Researcher: This site on a (2Fe-2S)-binding protein from Streptomycetaceae mixes proline-rich loops and greasy helical surfaces with scattered charges. A nanobody has to cover the nonpolar parts without burying a charge unpaired. Both chains are numbered sequentially, not by an antibody scheme.

Target: MTDPGPASGDAPTGLLAAVGPYFAVRQGVPGEPPPAGLRPLRELYATGPGSALAERIPLVAERLGTAEPRVAASVLHLGLAARLWSVALGAAVLGAAVPDLHPDRTHAALPPQGPIDLWLPAAGPATRPASAVELRRVVVAENLVPLAAAVRSVTPVSEGLLWGNAASALAGALRVLHQHVCGTRPAAARAAHRFTDDLLALDPLADAGTLTCTGAAGPPAFRRTSCCLYYRVGPGAGICGDCVFDAPPARPARP

Starting nanobody: QVQLVESGGRLVQTGGSLRLSCAASGDTFIISVVGWFRQAPGKEREFVAAIRWGDGRTYYADSVAGRFTISRDNAKNTVALQMNSLKPEDTAIYYCAALDELGFGFKYHYWGQGTQVTVSS

Modelled complex:
């Protein structure tokens, strides 16, 4: 079944665009067909030969200079998770609405690099306040679960790595949104933090890492319990901002 | 490693125009977005404009939409910010920033030194 959730509502597209590129989305009006050149988001979650991920991962690997497909897959997955969390958390905080991100109704295009284009279906006014449970359903159940299955169908990455990426992406969305609202809308900053705390307490994110609450005084910090593999991208890449390691581990030899 | 160098900041009158430039060098293959942020005295750093590296899609904060235009010159690995109809509230240090491919676009990894823009009444 592809019903929107009962709390879903139209995204606050103007407010989202003001935060930055990972938050910006287009939204249709009732009856509007998706723009030409965009495909249903569910196609990104396809498995097997010729899937979008099977085609994209080698390109990411070449661009990153890595011979390891799982490194490229981890980087790609993190970026996709960040896009989804940004839109969902931003909409919940800035517009009090859980957006409709269902893969059958949402459309996307993959640019050569950078945040994917997203077009959302019309959902109408939200009928209930946004909640962490509905955000989890929309982002995790409807999107990140099938995305994880699709990534794992083409690369040997663990579920722990992918849920760590999902939690890092959520924490990243929180940091950006906090920076955006903390000076002018401190209640929104607190709401963003509460949503994130609640989401990080829910499976499958519950063991993915630790969020340090610094309140309004400083940016939120997150430390994951799994490695994103970024340190393997070429000499001098270093570690990701949420890394389980304090310094890069020794790199394996390249072929 | 990506290095970013801004230029073009100066004093201008209200209603005037100014063009900032940001030159990127080093391992630019990891860049997903290049953007401009600004920080006024005593204020938090805020997003201004960005351009997606792969295909040039642009993004703008509401406060500058219609007045500022971001563009790039791929041959020179430079990004420009054309600022028109300047207002005193545009006074700030403007920083060029680049996002890496990790989707940590919420955390710009590479920052320039900043260039001062002052808009007088």
């Amino acid at each position: 079944m592809t019903d929107p959730g009962p709390a879903s509502g139209d995204a606050p597209t103007g407010l989202l665009a003001a935060v930055g590129p990972y938050f910006a989305v287009r939204q249709g009006v009732p009856g509007e067909p998706p723009p030409a050149g965009l495909r249903p988001l569910r196609e990104l979650y396809a498995t097997g030969p010729g899937s979008a991920l099977a085609e994209r991962i080698p390109l990411v690997a070449e661009r990153l200079g890595t011979a390891e497909p799982r490194v490229a897959a981890s980087v790609l997955h993190l970026g996709l998770a960040a896009r989804l969390w940004s839109v969902a958390l931003g909409a919940a905080v800035l517009g009090a609405a859980v957006p409709d991100l269902h893969p059958d109704r949402t459309h996307a295009a993959l640019p050569p690099q950078g945040p994917i284009d997203l077009w959302l279906p019309a959902a109408g006014p939200a009928t209930r306040p946004a909640s962490a449970v509905e955000l989890r359903r929309v982002v995790v159940a409807e999107n990140l679960v099938p995305l994880a299955a699709a990534v794992r169908s083409v690369t040997p990455v663990s579920e722990g790595l992918l849920w760590g990426n999902a939690a890092s992406a959520l924490a990243g969305a929180l940091r950006v949104l906090h920076q955006h609202v903390c000076g002018t809308r401190p209640a929104a900053a607190r709401a963003a933090h509460r949503f994130t705390d609640d989401l990080l307490a829910l499976d499958p994110l519950a063991d993915a890492g630790t969020l340090t609450c610094t309140g309004a005084a400083g940016p939120p910090a997150f430390r994951r319990t799994s490695c994103c593999l970024y340190y393997r991208v070429g000499p001098g890449a270093g570690i990701c901002g949420d890394c389980v390691f304090d310094a890069p581990p020794a790199r394996p030899a390249r072929p | 490693q990506v290095q970013l160098v801004e230029s073009g900041g100066r004093l201008v009158q209200t209603g005037g125009s100014l063009r900032l430039s940001c030159a990127a060098s080093g391992d630019t293959f990891i860049i997903s977005v290049v953007g401009w942020f600004r920080q006024a005295p005593g204020k938090e750093r805020e997003f201004v404009a960005a351009i997606r590296w792969g295909d040039g899609r642009t993004y703008y904060a509401d406060s500058v939409a219609g007045r500022f235009t971001i563009s790039r010159d791929n041959a020179k690995n430079t990004v420009a910010l054309q600022m028109n109809s300047l207002k005193p509230e545009d006074t700030a240090i403007y920083y060029c920033a680049a996002l890496d491919e990790l989707g940590f676009g919420f955390k710009y990894h590479y920052w320039g030194q900043g260039t001062q823009v002052t808009v007088s009444s």

Modeller: The complexes are models, and every binding outcome is a prediction drawn from them. Each trial is compared with the parent sequence, meaning the best design so far.

Researcher: The first trial makes D55G and Y108R in the binder. D55, in CDR2, rests against target P112, while Y108, in CDR3, has no lasting contact. Is the pair an upgrade?

Modeller: No, a large predicted downgrade, with no reliable binding pose. Glycine may loosen CDR2, or the added positive charge may be unwelcome, but the effects cannot be separated.

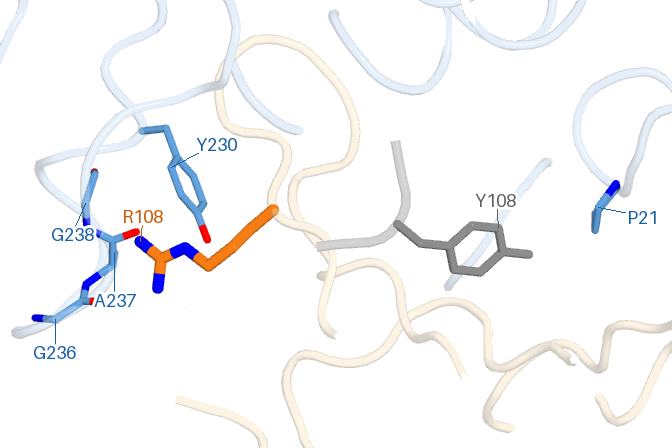
Y108R overlaid on the parent's pose near target P21, Y230 and A237, with the old side chain gray, the new one orange and target residues blue. Only one of the repeated predictions is pictured each time, with dashes for its possible hydrogen bonds; some don't hold up in repeat predictions, and the text doesn't count them.

Researcher: Give a verdict on D55Y with F104P: tighter, looser, or the same? Binder D55 leans on target P112, and F104, in CDR3, grazes target D242.

Modeller: Much looser, by prediction, and the binder cannot be placed with confidence. Both variants lacking D55 fare badly, so it may matter, though each carries another mutation.

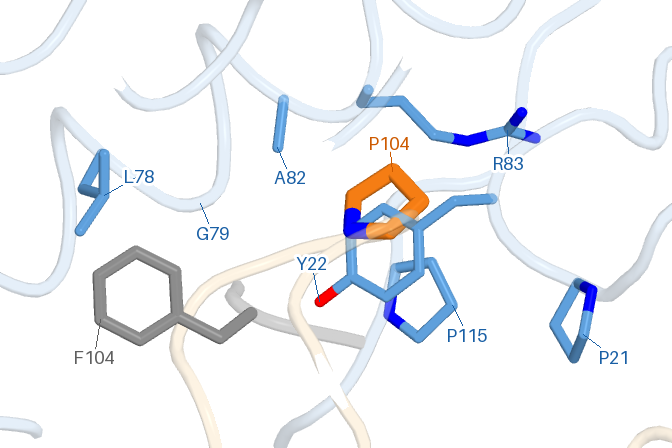
F104P overlaid on the parent's pose near target Y22, L78 and A82.

Researcher: In CDR3, D100 has no steady partner, while L102 sits against target V75, L78 and Y230. Is D100E with L102Q favourable or unfavourable?

Modeller: Strongly unfavourable in the prediction, leaving no dependable pose. A polar amide plausibly suits that hydrophobic patch poorly, although D100E could contribute.

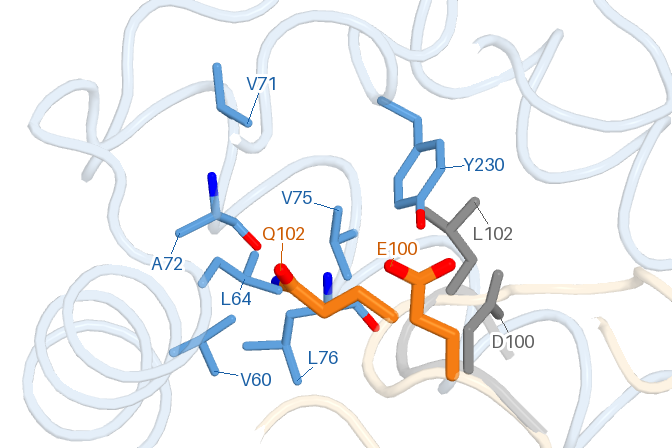
L102Q and D100E overlaid on the parent's pose near target L64, V75 and Y230.

Researcher: Binder G54, in CDR2, skims target P112 and Q113, and E101, in CDR3, forms a salt bridge with target R63. Which way does affinity move with G54T and E101Y?

Modeller: Predicted affinity moves sharply downward, and the model settles on no clear complex. Tyrosine cannot supply the negative charge that pairs with R63, and branched threonine might also strain CDR2.

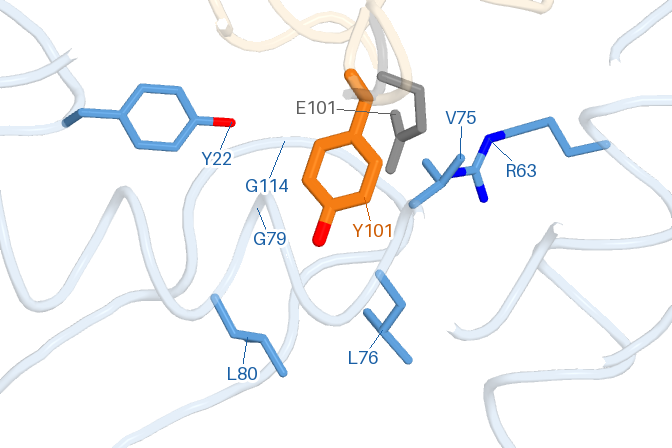
E101Y overlaid on the parent's pose near target R63, V75 and G114.

Researcher: Is binding better after F29L and E101A? F29, in CDR1, lies against target L64, and E101 pairs with target R63.

Modeller: No, it is predicted to be far worse, without a trustworthy pose. Losing the salt bridge is a shared feature with the previous trial and a reasonable suspect, but F29 changes too.

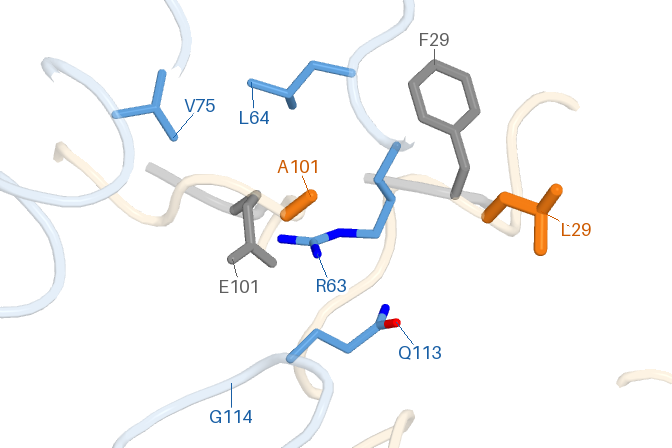
E101A and F29L overlaid on the parent's pose near target R63 and L64.

Researcher: Is G54R with G103S an upgrade? Binder G54 just reaches target P112 and Q113, and G103, in CDR3, makes no consistent contact.

Modeller: No, a steep downgrade in the models, with the binder's placement uncertain. The sparse contacts don't explain it. Arginine may be too bulky, or CDR3 may need a backbone shape that glycine allows.

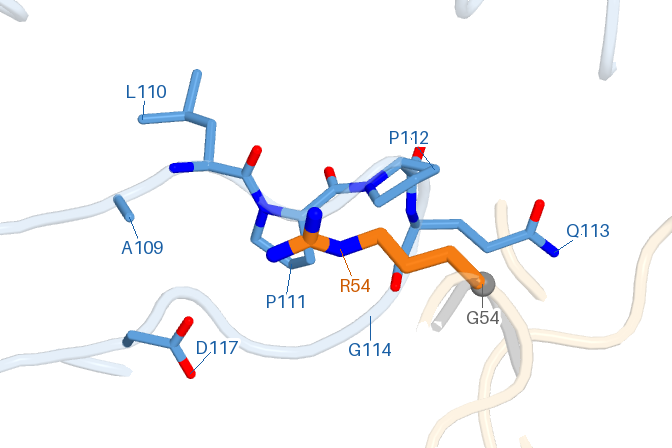
G54R overlaid on the parent's pose near target P112, Q113 and D117.

Researcher: What about G54S alone, at that same light contact with target P112 and Q113: tighter, looser, or the same?

Modeller: About the same predicted binding, so the parent sequence stays. Serine nestles against both residues and hydrogen-bonds to the Q113 backbone. The cost of ordering and desolvating it may offset that gain.

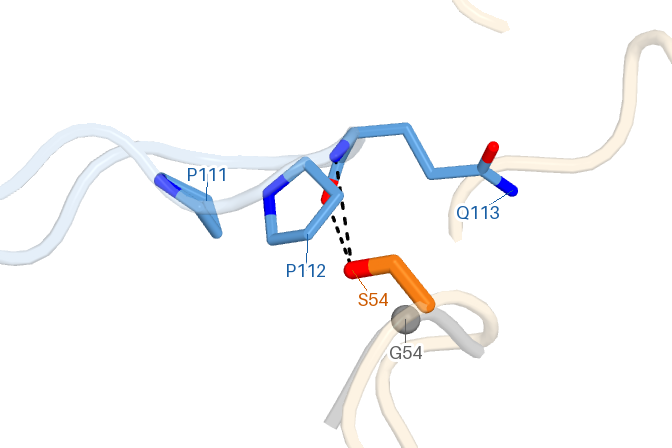
G54S beside target P111, P112 and Q113.

Researcher: F106, in CDR3, presses on target G172 and V176, both in a helix. Is F106G favourable or unfavourable?

Modeller: Favourable, by prediction, and it enters the parent sequence. Glycine only brushes target Y22 and V176, but contacts appear elsewhere. Binder F47 meets target V19, R52 meets target Q113, and D100 hydrogen-bonds to target Y230. Removing the ring probably lets the binder seat itself better.

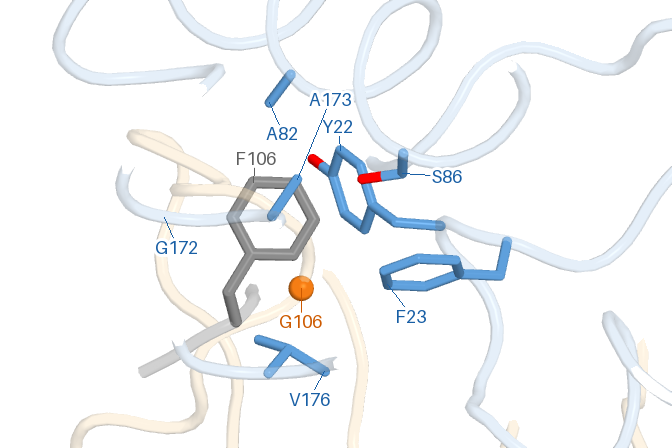
F106G near target Y22, G172 and V176.

Researcher: In this parent, F29 touches target L64 and hydrogen-bonds through its backbone to target R63. E101 bridges to R63 and lies against L64 and V75 too. Where does affinity go with F29L and E101D?

Modeller: Predicted affinity stays roughly put, and neither is kept. L29 hardly reaches R63, while D101 loses the packing but retains the salt bridge. Since F29L is tolerated here, the earlier loss with E101A more likely reflects the missing charge, though the parent differs.

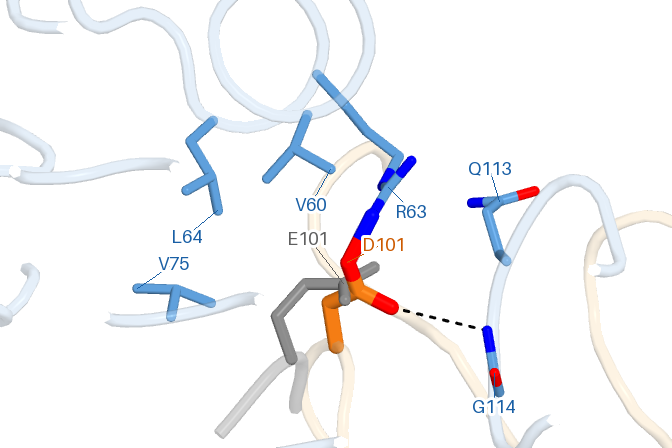
E101D near target R63, L64 and V75.

Researcher: Binder G103 now grazes target Y22. G105 lightly touches a cluster including target Y22, A82, S86, A169 and G172. Is binding better after G103T and G105I?

Modeller: No, the prediction is far worse, and no convincing pose emerges. G105 seems to occupy a narrow space that isoleucine would overfill. Both replacements are also beta-branched, which could restrict the loop's turn.

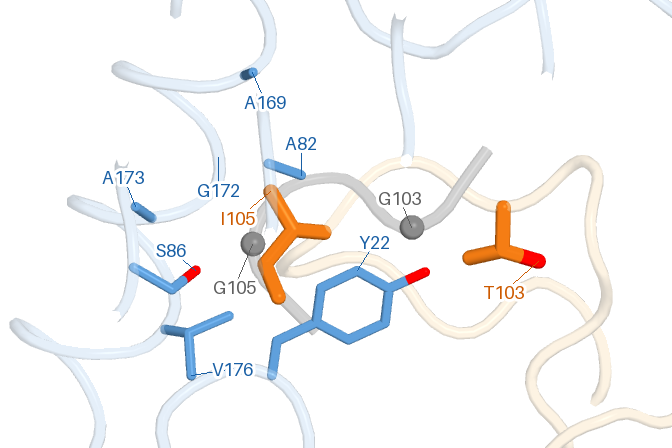
G105I and G103T overlaid on the parent's pose near target Y22, A82 and G172.

Researcher: S32, in CDR1, skims target Q113 and G114, and L102 contacts target V75, L78, Y230 and C240. Is S32A with L102V an upgrade?

Modeller: No, more of a predicted sidegrade, so the parent stands. A32 sits much as serine does, and V102 keeps the patch except for C240. Binder F29 loses its hydrogen bond to target R63, and R57 its packing on target D117. Staying hydrophobic may be enough at 102, which fits the poor result of the glutamine variant.

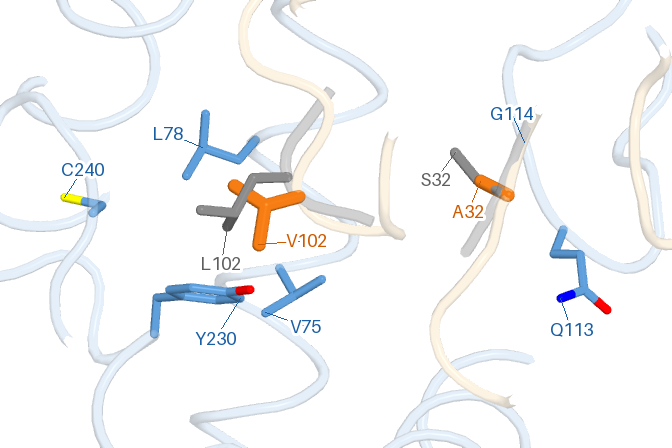
L102V and S32A near target V75, L78, Y230 and Q113.

Researcher: Binder F104 now lies on target L78, S168 and C240, and K107, in CDR3, is close to the like-charged target R175. Your verdict on F104P with K107E?

Modeller: Tighter in the prediction, and both are carried forward. E107 forms a salt bridge with R175 and rests on target G172 and V176, while P104 meets target S168 and D242. Binder L102 shifts from target L78 and C240 toward L64, and E101 leaves L64 and hydrogen-bonds to the target's G114 backbone.

Turning repulsion into attraction is the likeliest explanation, though neither mutation is isolated. Proline is evidently acceptable here, so its earlier poor showing may reflect D55Y or the different parent.

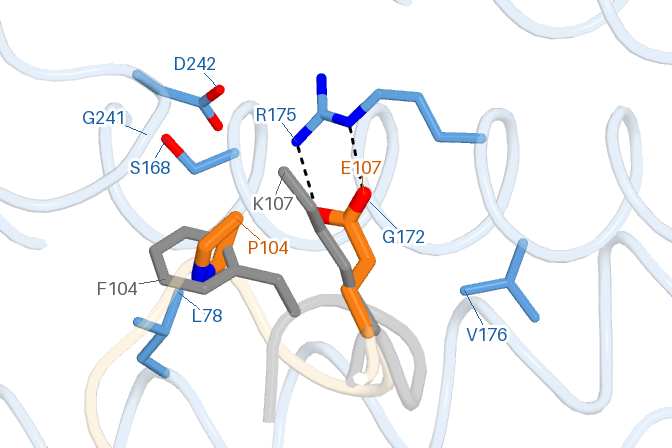
F104P and K107E near target S168, R175 and D242.

Researcher: L99, in CDR3, rests on target Y22, and E101 holds target R63 and the G114 backbone. Is L99T with E101D favourable or unfavourable?

Modeller: Neither; the prediction looks neutral, and the parent is unchanged. T99 only grazes Y22. D101 drops the G114 bond but keeps the salt bridge and touches target V75, while binder V33 gains target P21. Charge again seems to matter more than length at 101.

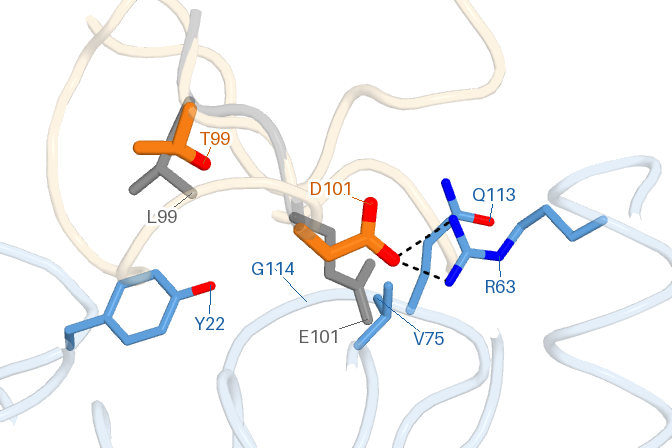
E101D and L99T near target R63, V75 and Y22.

Researcher: G54 still only brushes target P112 and Q113. Which way does G54S move affinity in this parent?

Modeller: Essentially nowhere, as modelled, so it is not adopted. Serine again packs on both and bonds to the Q113 backbone. Binder E101 trades its bond to target G114 for one to Q113, F29 loses its bond to target R63, and D55 leaves P112. The gains and losses appear to cancel.

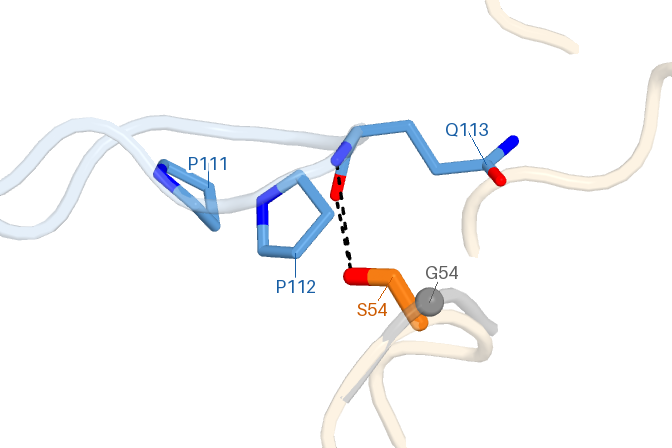
G54S next to target P111, P112 and Q113.

Researcher: Is binding better after G54S together with Y108F? Binder G54 skims target P112 and Q113, and Y108 just reaches target P21.

Modeller: Better, yes, in the prediction, and both are kept. S54 repeats its packing and backbone bond, and F108 settles against P21, although binder F29 loses its bond to target R63. Because G54S alone is neutral in this parent, the gain points to Y108F, by itself or with the serine. Shedding the hydroxyl may let the ring fit the nonpolar proline more closely.

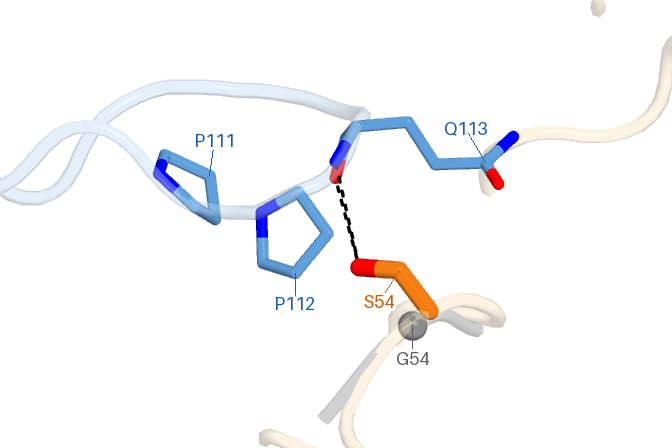
G54S against target P111, P112 and Q113.

Researcher: Which design is best overall?

Modeller: That one, carrying G54S, F104P, F106G, K107E and Y108F. Its modelled interface is confident, and it is predicted to bind far better than the start.

Final nanobody: QVQLVESGGRLVQTGGSLRLSCAASGDTFIISVVGWFRQAPGKEREFVAAIRWSDGRTYYADSVAGRFTISRDNAKNTVALQMNSLKPEDTAIYYCAALDELGPGGEFHYWGQGTQVTVSS

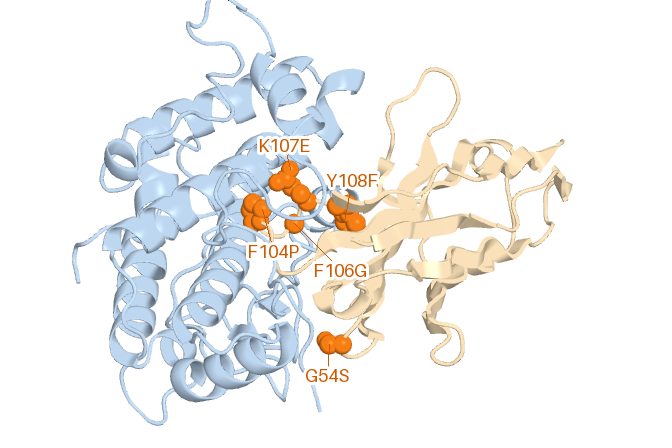
The whole final complex, with the target pale blue, the binder pale orange and side chains that differ from the start as orange spheres.

Researcher: What does this target want from a binder?

Modeller: The predictions favor acidic side chains at binder positions 101 and 107, facing target R63 and R175. They favor nonpolar cover for target P21 and Y22, supplied by F108 and L99, and a hydrophobic residue at 102. Binder F47 and Y59 also cover P21, while R52 and R57 pair with target D117, though no trial varies those positions.

Along the target's P111 to P115 loop, the binder uses backbone hydrogen bonds, and a small residue at 54 fits. CDR3 appears to need room to turn, with glycine at 103, 105 and 106 and proline accepted at 104.

The predictions argue against phenylalanine at 106. More tentatively, since the evidence comes from paired mutations, they discourage a positive charge beside target R175, removing the acid at 101, a polar residue at 102, replacing D55, and bulk at 54, 103 or 105.